# Editing a nanobody against the transcriptional repressor SmtB

The target is SmtB from Desulfovibrionaceae, possibly a single domain of it: MSSDKGCCETHDPNQRAVEAVRLRCCSRETMSDLAAIFKLMGEPVRITILHALSIRDLCVCDLAELLGMSHSAVSHQLRLLRTARMVRFEKQGRKAIYSLNDRHVETIMQTALAHMQGDGCPPEKDI

The starting nanobody is: QVQLQESGGGLVQAGGSLRLSCTASGRISSGYILGWFRQAPGKDREFVAAIFGSAIFTDNAGSVKGRFTISRDNAKNTVYLQMNSLKPEDTAVYYCAAGGVGADSFELDAAYWGQGTQVTVSS

Predicted starting complex, target first:
């Protein structure tokens, strides 16, 4: 019987339920890789880049201006995100235009923001 | 702390192959990205290849696509760069690097660099 502390009072697992779950779980390696993806996303600069790109495609210069960072620092962040398939880029003339890698990344961002309050993020005040 | 040690550099004829290794000592979290950069004399250091996680994703610079393959042996904490069809323009010092998610720092997880290994491709 559970207590108010959200824990069992005794150790008495339902072995059938545990085994049924075990048979359906992804491997430890898959869970580790999934955790690495969330850890990469969970850094404030990187999550801000992903959010900005969910609004529109941007080049490195645009992101540097938005974030108040050097071009090289932003390029480094983008390379980390690209290696994890969170973003992709396309050359347009002399610029590399970045976007979210796919619909899955956009859905993760949308769902996480909705979970926080249902409103997404409040808009910045107008000037 | 993470320390990175490269090996496998050397002199090779054009068209030849070489395999670089980079062994990490210390703890590497699953969130680290491991990779290779290179620097030719008089040029800026440039990205070569990177690997994410247990090897679920890789990325290569366009100039080495189809010729270089990055791979990882997680049990040995080692990253490899298999370099095939080598060209004189591949001559450079090759650096192993690790970077990734910082848990709570504005600074990235400190980028860790090896000392570099020389690759020389003769014509």
């Amino acid at each position: 019987m559970s207590s108010d502390k959200g824990c069992c009072e005794t150790h008495d697992p339902n072995q059938r339920a545990v085994e049924a779950v075990r048979l359906r779980c992804c491997s430890r390696e898959t869970m580790s890789d999934l955790a690495a993806i969330f850890k990469l996303m969970g850094e404030p600069v990187r999550i801000t880049i992903l959010h900005a790109l969910s609004i529109r495609d941007l080049c490195v210069c645009d992101l540097a201006e938005l974030l108040g960072m050097s071009h090289s620092a932003v390029s480094h962040q983008l390379r980390l995100l690209r290696t994890a398939r969170m973003v992709r880029f396309e050359k347009q003339g002399r610029k590399a235009i970045y976007s979210l890698n796919d619909r899955h990344v956009e859905t993760i961002m949308q769902t996480a923001l909705a979970h926080m309050q249902g409103d997404g993020c409040p808009p910045e005040k107008d000037i | 702390q993470v320390q990175l040690q490269e090996s496998g550099g050397g002199l090779v004829q054009a068209g030849g192959s070489l395999r670089l290794s980079c062994t990490a000592s210390g703890r590497i979290s699953s969130g680290y990205i491991l990779g290779w950069f290179r620097q030719a004399p008089g040029k800026d250091r440039e990205f070569v290849a990177a690997i994410f996680g247990s090897a679920i994703f890789t990325d290569n610079a366009g100039s080495v696509k189809g010729r270089f393959t990055i791979s990882r042996d997680n049990a040995k904490n080692t990253v490899y760069l298999q370099m095939n069809s080598l060209k004189p323009e591949d001559t450079a010092v090759y650096y192993c690097a690790a970077g990734g998610v910082g848990a709570d720092s504005f600074e990235l997880d400190a980028a860790y660099w090896g000392q570099g290994t020389q690759v020389t491709v003769s014509s």

The site is mostly helical. The target's Ala36, Ile37, Leu40, Leu80, Thr83 and Ala84 offer a largely nonpolar surface, accompanied by charged residues such as Glu29, Asp33, Lys39, Arg79, Arg82 and Arg85. The nanobody initially meets it mainly through CDR2, with help from Ile33 in CDR1, Val101 in CDR3, and Phe37 and Phe47 in the framework. Numbering is sequential along each chain, not by an antibody scheme.

None of these nanobodies has been made or assayed; every structure and outcome is computed. Each round edits the best design so far, called the parent sequence, and is compared with it.

## Round 1: A50R, G53F, D59A, V101F

With A50R, G53F, D59A and V101F, the nanobody ranks worse. No reliable bound structure emerges, so only the old contacts offer clues. Ala59 cannot keep the salt bridge from Asp59 to the target's Arg82. The other edits add bulk where small side chains lie near the target's Thr83, Asp33 and Leu40, which may crowd the interface.

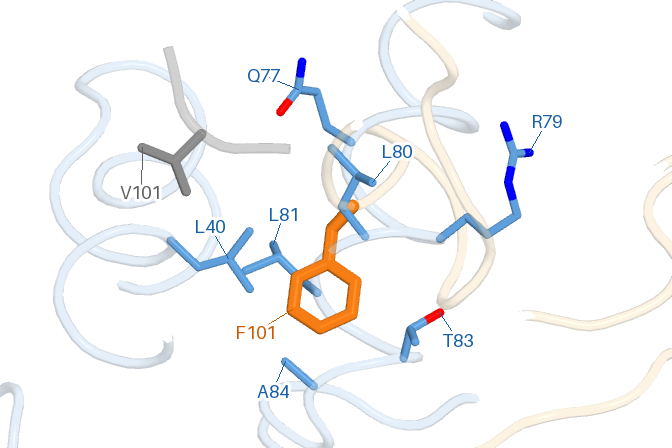
V101F, laid onto the parent's pose near Leu40 and Leu80, with the old side chain gray, the new one orange and target residues blue. Each close-up shows one of several predicted models, with close polar atoms joined by dashes; the text counts only contacts that most of the models share.

## Round 2: I33T, F52Y, I56Y

Combining I33T, F52Y and I56Y gives weaker predicted binding. The pose is again uncertain. In the parent, Ile33 rests on the target's Leu80 and Thr83, Phe52 on Ala36, Ile37, Thr83 and Ala84, and Ile56 on Asp33. Each edit introduces a hydroxyl, which could be costly to bury without a hydrogen-bond partner.

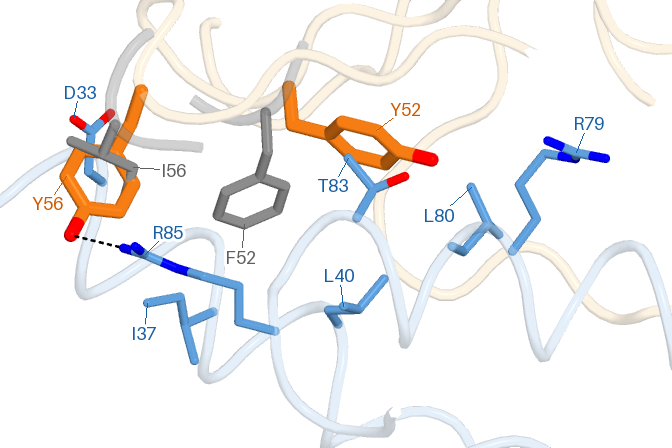
F52Y and I56Y, with target residues including Asp33, Ile37 and Thr83.

## Round 3: I33V, G99F, G100F

The edits I33V, G99F and G100F are together predicted to be advantageous. Gly99 only grazed the target's Leu80, whereas Phe99 lies against both Leu80 and His76, plausibly burying more nonpolar surface. Val33 keeps the contacts of Ile33, and Phe100 finds no lasting partner.

Elsewhere, the nanobody's Ser30, Asp59 and Val101 gain packing against Asp33, Arg82 and Ala36 respectively, while Thr58 loses its backbone hydrogen bond to Arg85. No single edit can take the credit, and the whole variant becomes the parent sequence.

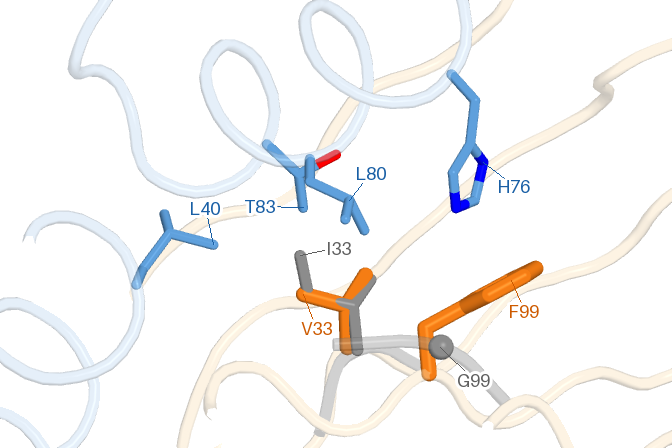
I33V and G99F beside the target's Leu40, His76, Leu80 and Thr83.

## Round 4: V33I

Restoring isoleucine with V33I ranks better. Both side chains touch the target's Leu80 and Thr83, so the contacts alone do not explain the gain. Isoleucine's extra carbon probably fills the space more snugly. The edit is carried forward.

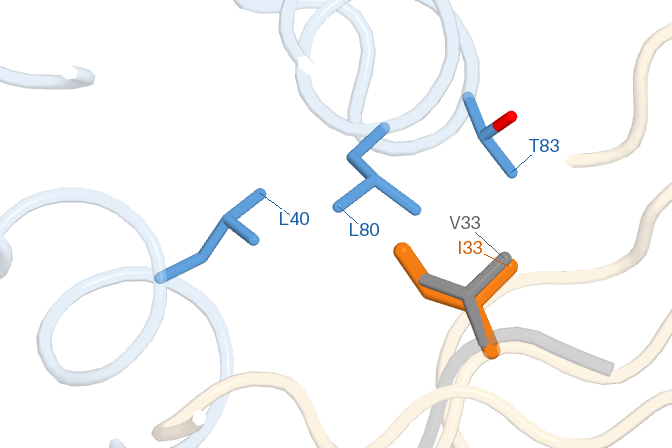
V33I with the target's Leu40, Leu80 and Thr83.

## Round 5: L108A

L108A is predicted to be tolerated, with about the same rank. Leu108 merely brushes the target's Ala73, His76 and Gln77, and alanine makes no consistent contact, suggesting there is little to lose here. The parent is retained.

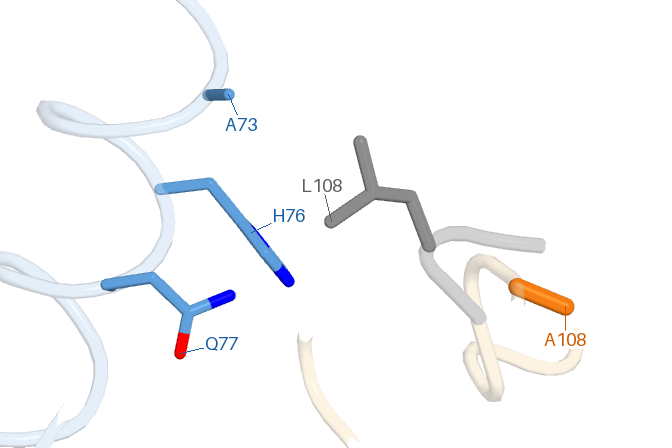
L108A near the target's Ala73, His76 and Gln77.

## Round 6: F57R, F99Y, D104G

A variant carrying F57R, F99Y and D104G ranks far worse. Its placement cannot be trusted. Arg57 replaces a ring that lay on the target's Ala84 and Arg85, and might repel that arginine. Tyr99 adds polarity to the ring that met His76 and Leu80. Gly104 removes a negative charge near the target's Glu43, but any benefit is hidden in the combination.

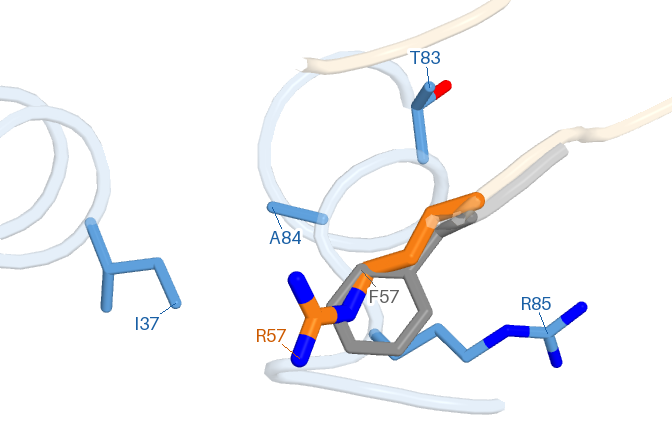
F57R with the target's Ile37, Thr83, Ala84 and Arg85.

## Round 7: G102T, D104L, S105N, L108E

Predicted binding is weaker after G102T, D104L, S105N and L108E. Thr102 now packs against the target's Lys39 and Leu104 against Glu43, while Glu108 has no stable partner.

Ser105, however, had hydrogen-bonded to Glu43, including through the backbone, and nestled against Val45 and Gln77. Asn105 keeps none of this. The nanobody's Val101 also leaves Ala36, and Phe106 leaves Val45. These losses seem to outweigh the new packing.

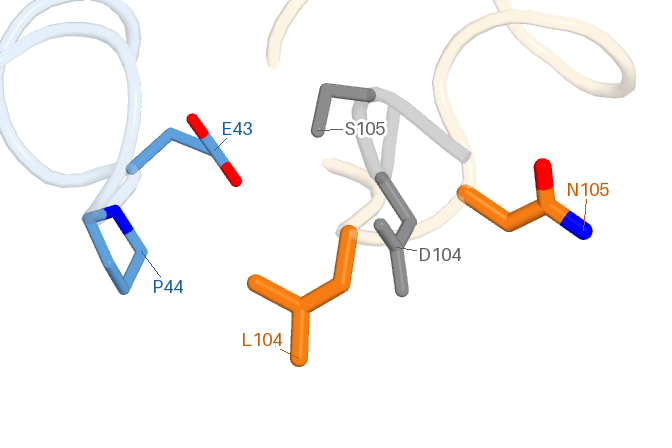
S105N and D104L near the target's Glu43 and Pro44, with the old binder laid onto the new pose.

## Round 8: V101P, S105Y, F106P

The set V101P, S105Y and F106P is predicted to be damaging. Pro101 keeps the contact with the target's Leu40 and the backbone hydrogen bond to Arg46, but gives up Ala36 and Lys39. Pro106 touches Gln77 as well as Val45. Tyr105 loses the serine's contacts, including its bonds to Glu43, perhaps because the ring is too large to sit there.

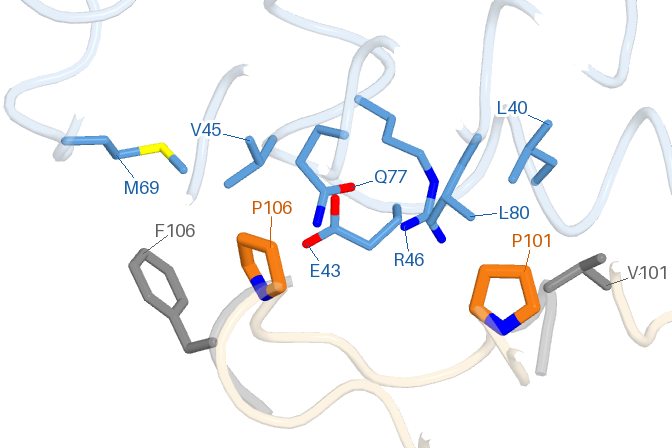
V101P and F106P among target residues including Leu40, Val45, Arg46 and Gln77.

## Round 9: F57E

On its own, F57E ranks far worse. No dependable pose remains. Glutamate might seem a natural partner for the target's Arg85, yet both charges have now fared badly at position 57, the positive one alongside other edits. The likely need is for a broad nonpolar ring over Ala84 and Arg85.

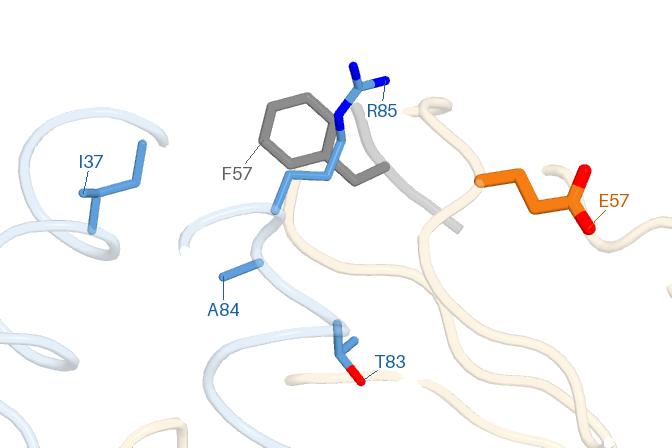
F57E beside the target's Ile37, Thr83, Ala84 and Arg85.

## Round 10: G53K, F100L, S105G, F106W

Introducing G53K, F100L, S105G and F106W makes predicted binding much weaker. Without a credible complex, explanations are tentative. Gly105 lacks the hydroxyl available to the target's Glu43, Trp106 enlarges a ring that met Val45, and Lys53 puts a long side chain where glycine skimmed Asp33. Phe100 had no regular contact to lose.

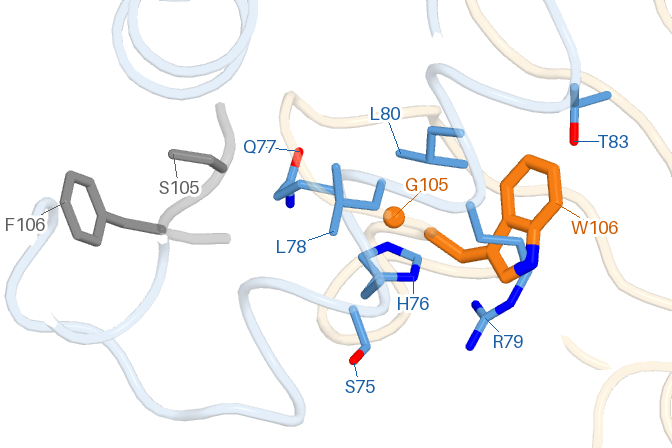
S105G and F106W, laid onto the parent's pose, with target residues including His76, Gln77 and Leu80.

## Round 11: S54H, F99S, F100Q

The nanobody ranks worse with S54H, F99S and F100Q. His54 preserves the serine's hydrogen bonds to the target's Asp33 and its contact with Glu29, and adds packing on Asp33. Gln100, like the phenylalanine, has no settled partner. The visible loss is at Ser99, which scarcely reaches His76 and Leu80, consistent with a need for bulk there.

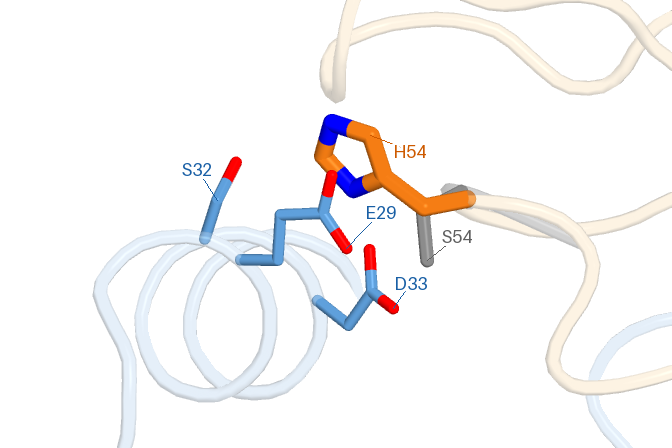
S54H with the target's Glu29, Ser32 and Asp33.

## Round 12: F99G, A103S, D104T, L108A

Together, F99G, A103S, D104T and L108A are predicted to be very damaging. Gly99 abandons the target's His76 and Leu80, and the unedited Ser105 loses its hold on Glu43 and Val45. Ser103 keeps the backbone hydrogen bond to Arg46, Thr104 only skims Glu43, and Ala108 makes no steady contact. A new hydrogen bond from the nanobody's Asn74 to Glu29 apparently cannot make up for the loosened CDR3.

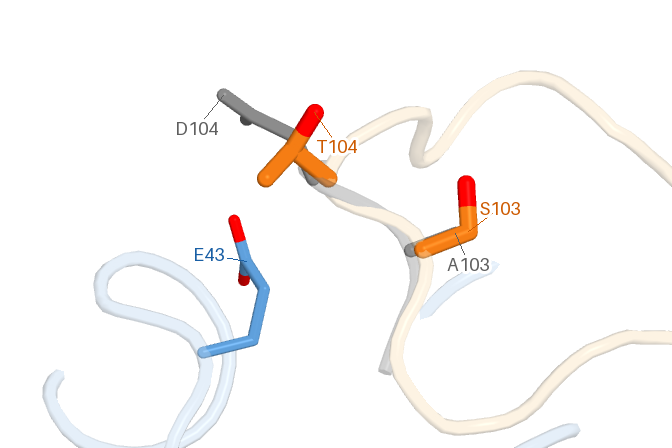
A103S and D104T near the target's Glu43.

## Round 13: G31S

G31S leaves predicted binding essentially unchanged. Glycine lightly touched the target's Ala36, while serine forms a hydrogen bond to Lys39. Such a bond may gain little if it simply replaces bonds to water. The edit is not kept.

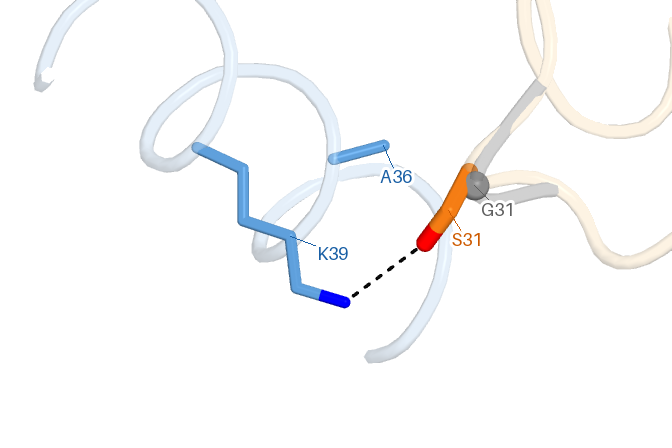
G31S with the target's Ala36 and Lys39.

## Round 14: A55G, T58S, S105T, L108A

With A55G, T58S, S105T and L108A, predicted binding is stronger. Thr105 retains the serine's hydrogen bonds to the target's Glu43 and its packing on Val45 and Gln77, and adds a hydrogen bond to Gln77. Unlike asparagine, tyrosine or glycine, threonine keeps a hydroxyl close to the backbone, which may be why it fits.

Ser58 recovers the backbone hydrogen bond to the target's Arg85, while Gly55 and Ala108 have no persistent contacts. The new bonds are plausible contributors, though neither is isolated. This variant becomes the parent sequence.

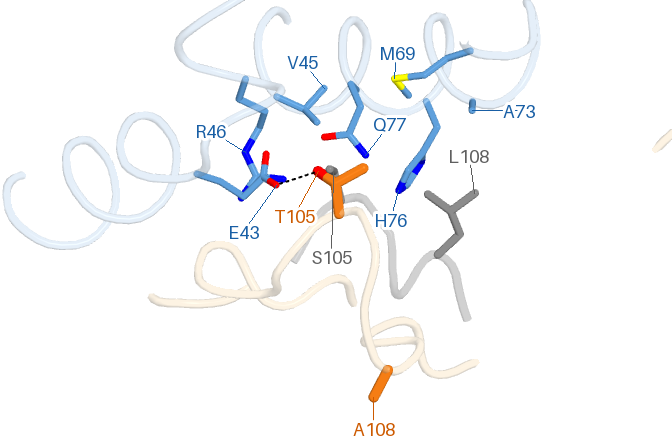
S105T and L108A with target residues including Glu43, Val45, His76 and Gln77.

## Round 15: S54A, F57Q, D104Y

The combination of S54A, F57Q and D104Y ranks far worse. It yields no convincing pose. Ala54 lacks a hydroxyl to offer the target's Asp33, and Tyr104 trades the repulsive charge near Glu43 for bulk. Gln57 removes the ring from Ala84 and Arg85, hinting that even an uncharged polar residue cannot stand in for it.

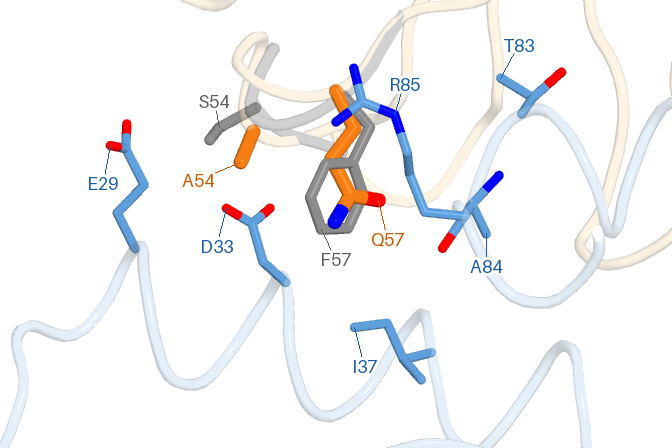
F57Q and S54A, laid onto the parent's pose, with target residues including Asp33, Ala84 and Arg85.

## Round 16: S30A

S30A is predicted to be neutral. The hydrogen bond from Ser30 to the target's Ser32 gives way to simple packing, and the nanobody's Phe106 loses contact with Val45. Neither change appreciably shifts the rank, and the parent stays.

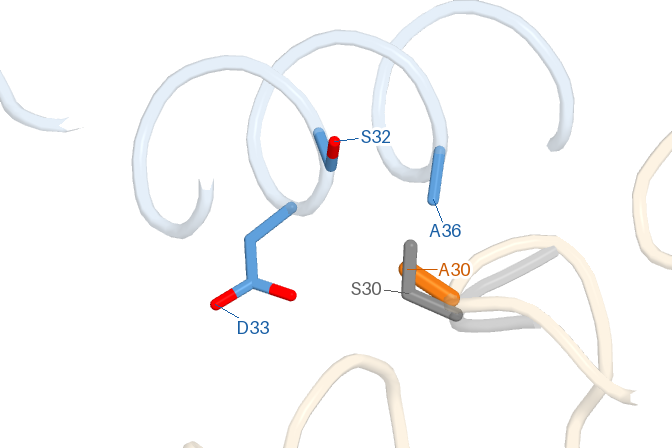
S30A near the target's Ser32, Asp33 and Ala36.

## What the target wants from a binder

The best design overall comes from round 14: QVQLQESGGGLVQAGGSLRLSCTASGRISSGYILGWFRQAPGKDREFVAAIFGSGIFSDNAGSVKGRFTISRDNAKNTVYLQMNSLKPEDTAVYYCAAFFVGADTFEADAAYWGQGTQVTVSS

It carries A55G, T58S, G99F, G100F, S105T and L108A and ranks far better than the starting nanobody, though its modelled interface is only moderately certain.

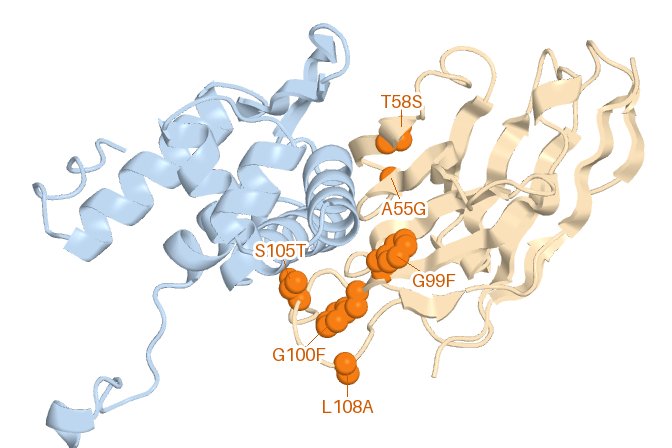
The final complex, with the target pale blue, the binder pale orange and side chains that differ from the start as orange spheres.

The predictions favor nonpolar side chains across the target's helices. Single edits support the nanobody's Phe57 over Ala84 and Arg85, and isoleucine rather than valine at position 33 against Leu80 and Thr83. Combined edits suggest keeping Phe99 on His76 and Leu80, Phe52 around Ile37, and Val101 by Leu40. The framework's Phe37 and Phe47 cover Arg79 but were never varied.

Around this core, the models favor compact polar partners on the nanobody: Ser54 for Asp33, Ser58 for a backbone bond to Arg85, Asp59 for Arg82, and Thr105 for Glu43 and Gln77. Backbone hydrogen bonds from positions 101 and 103 engage the target's Arg46.

The predictions argue against charged or polar residues at nanobody position 57, shrinking position 99, and losing the small hydroxyl side chain at 105. Positions 30, 31 and 108 tolerate the small residues tried. Asp104 still sits near the like-charged Glu43 of the target, but every replacement came with other edits in a variant that ranked worse, so the value of removing that charge remains unknown.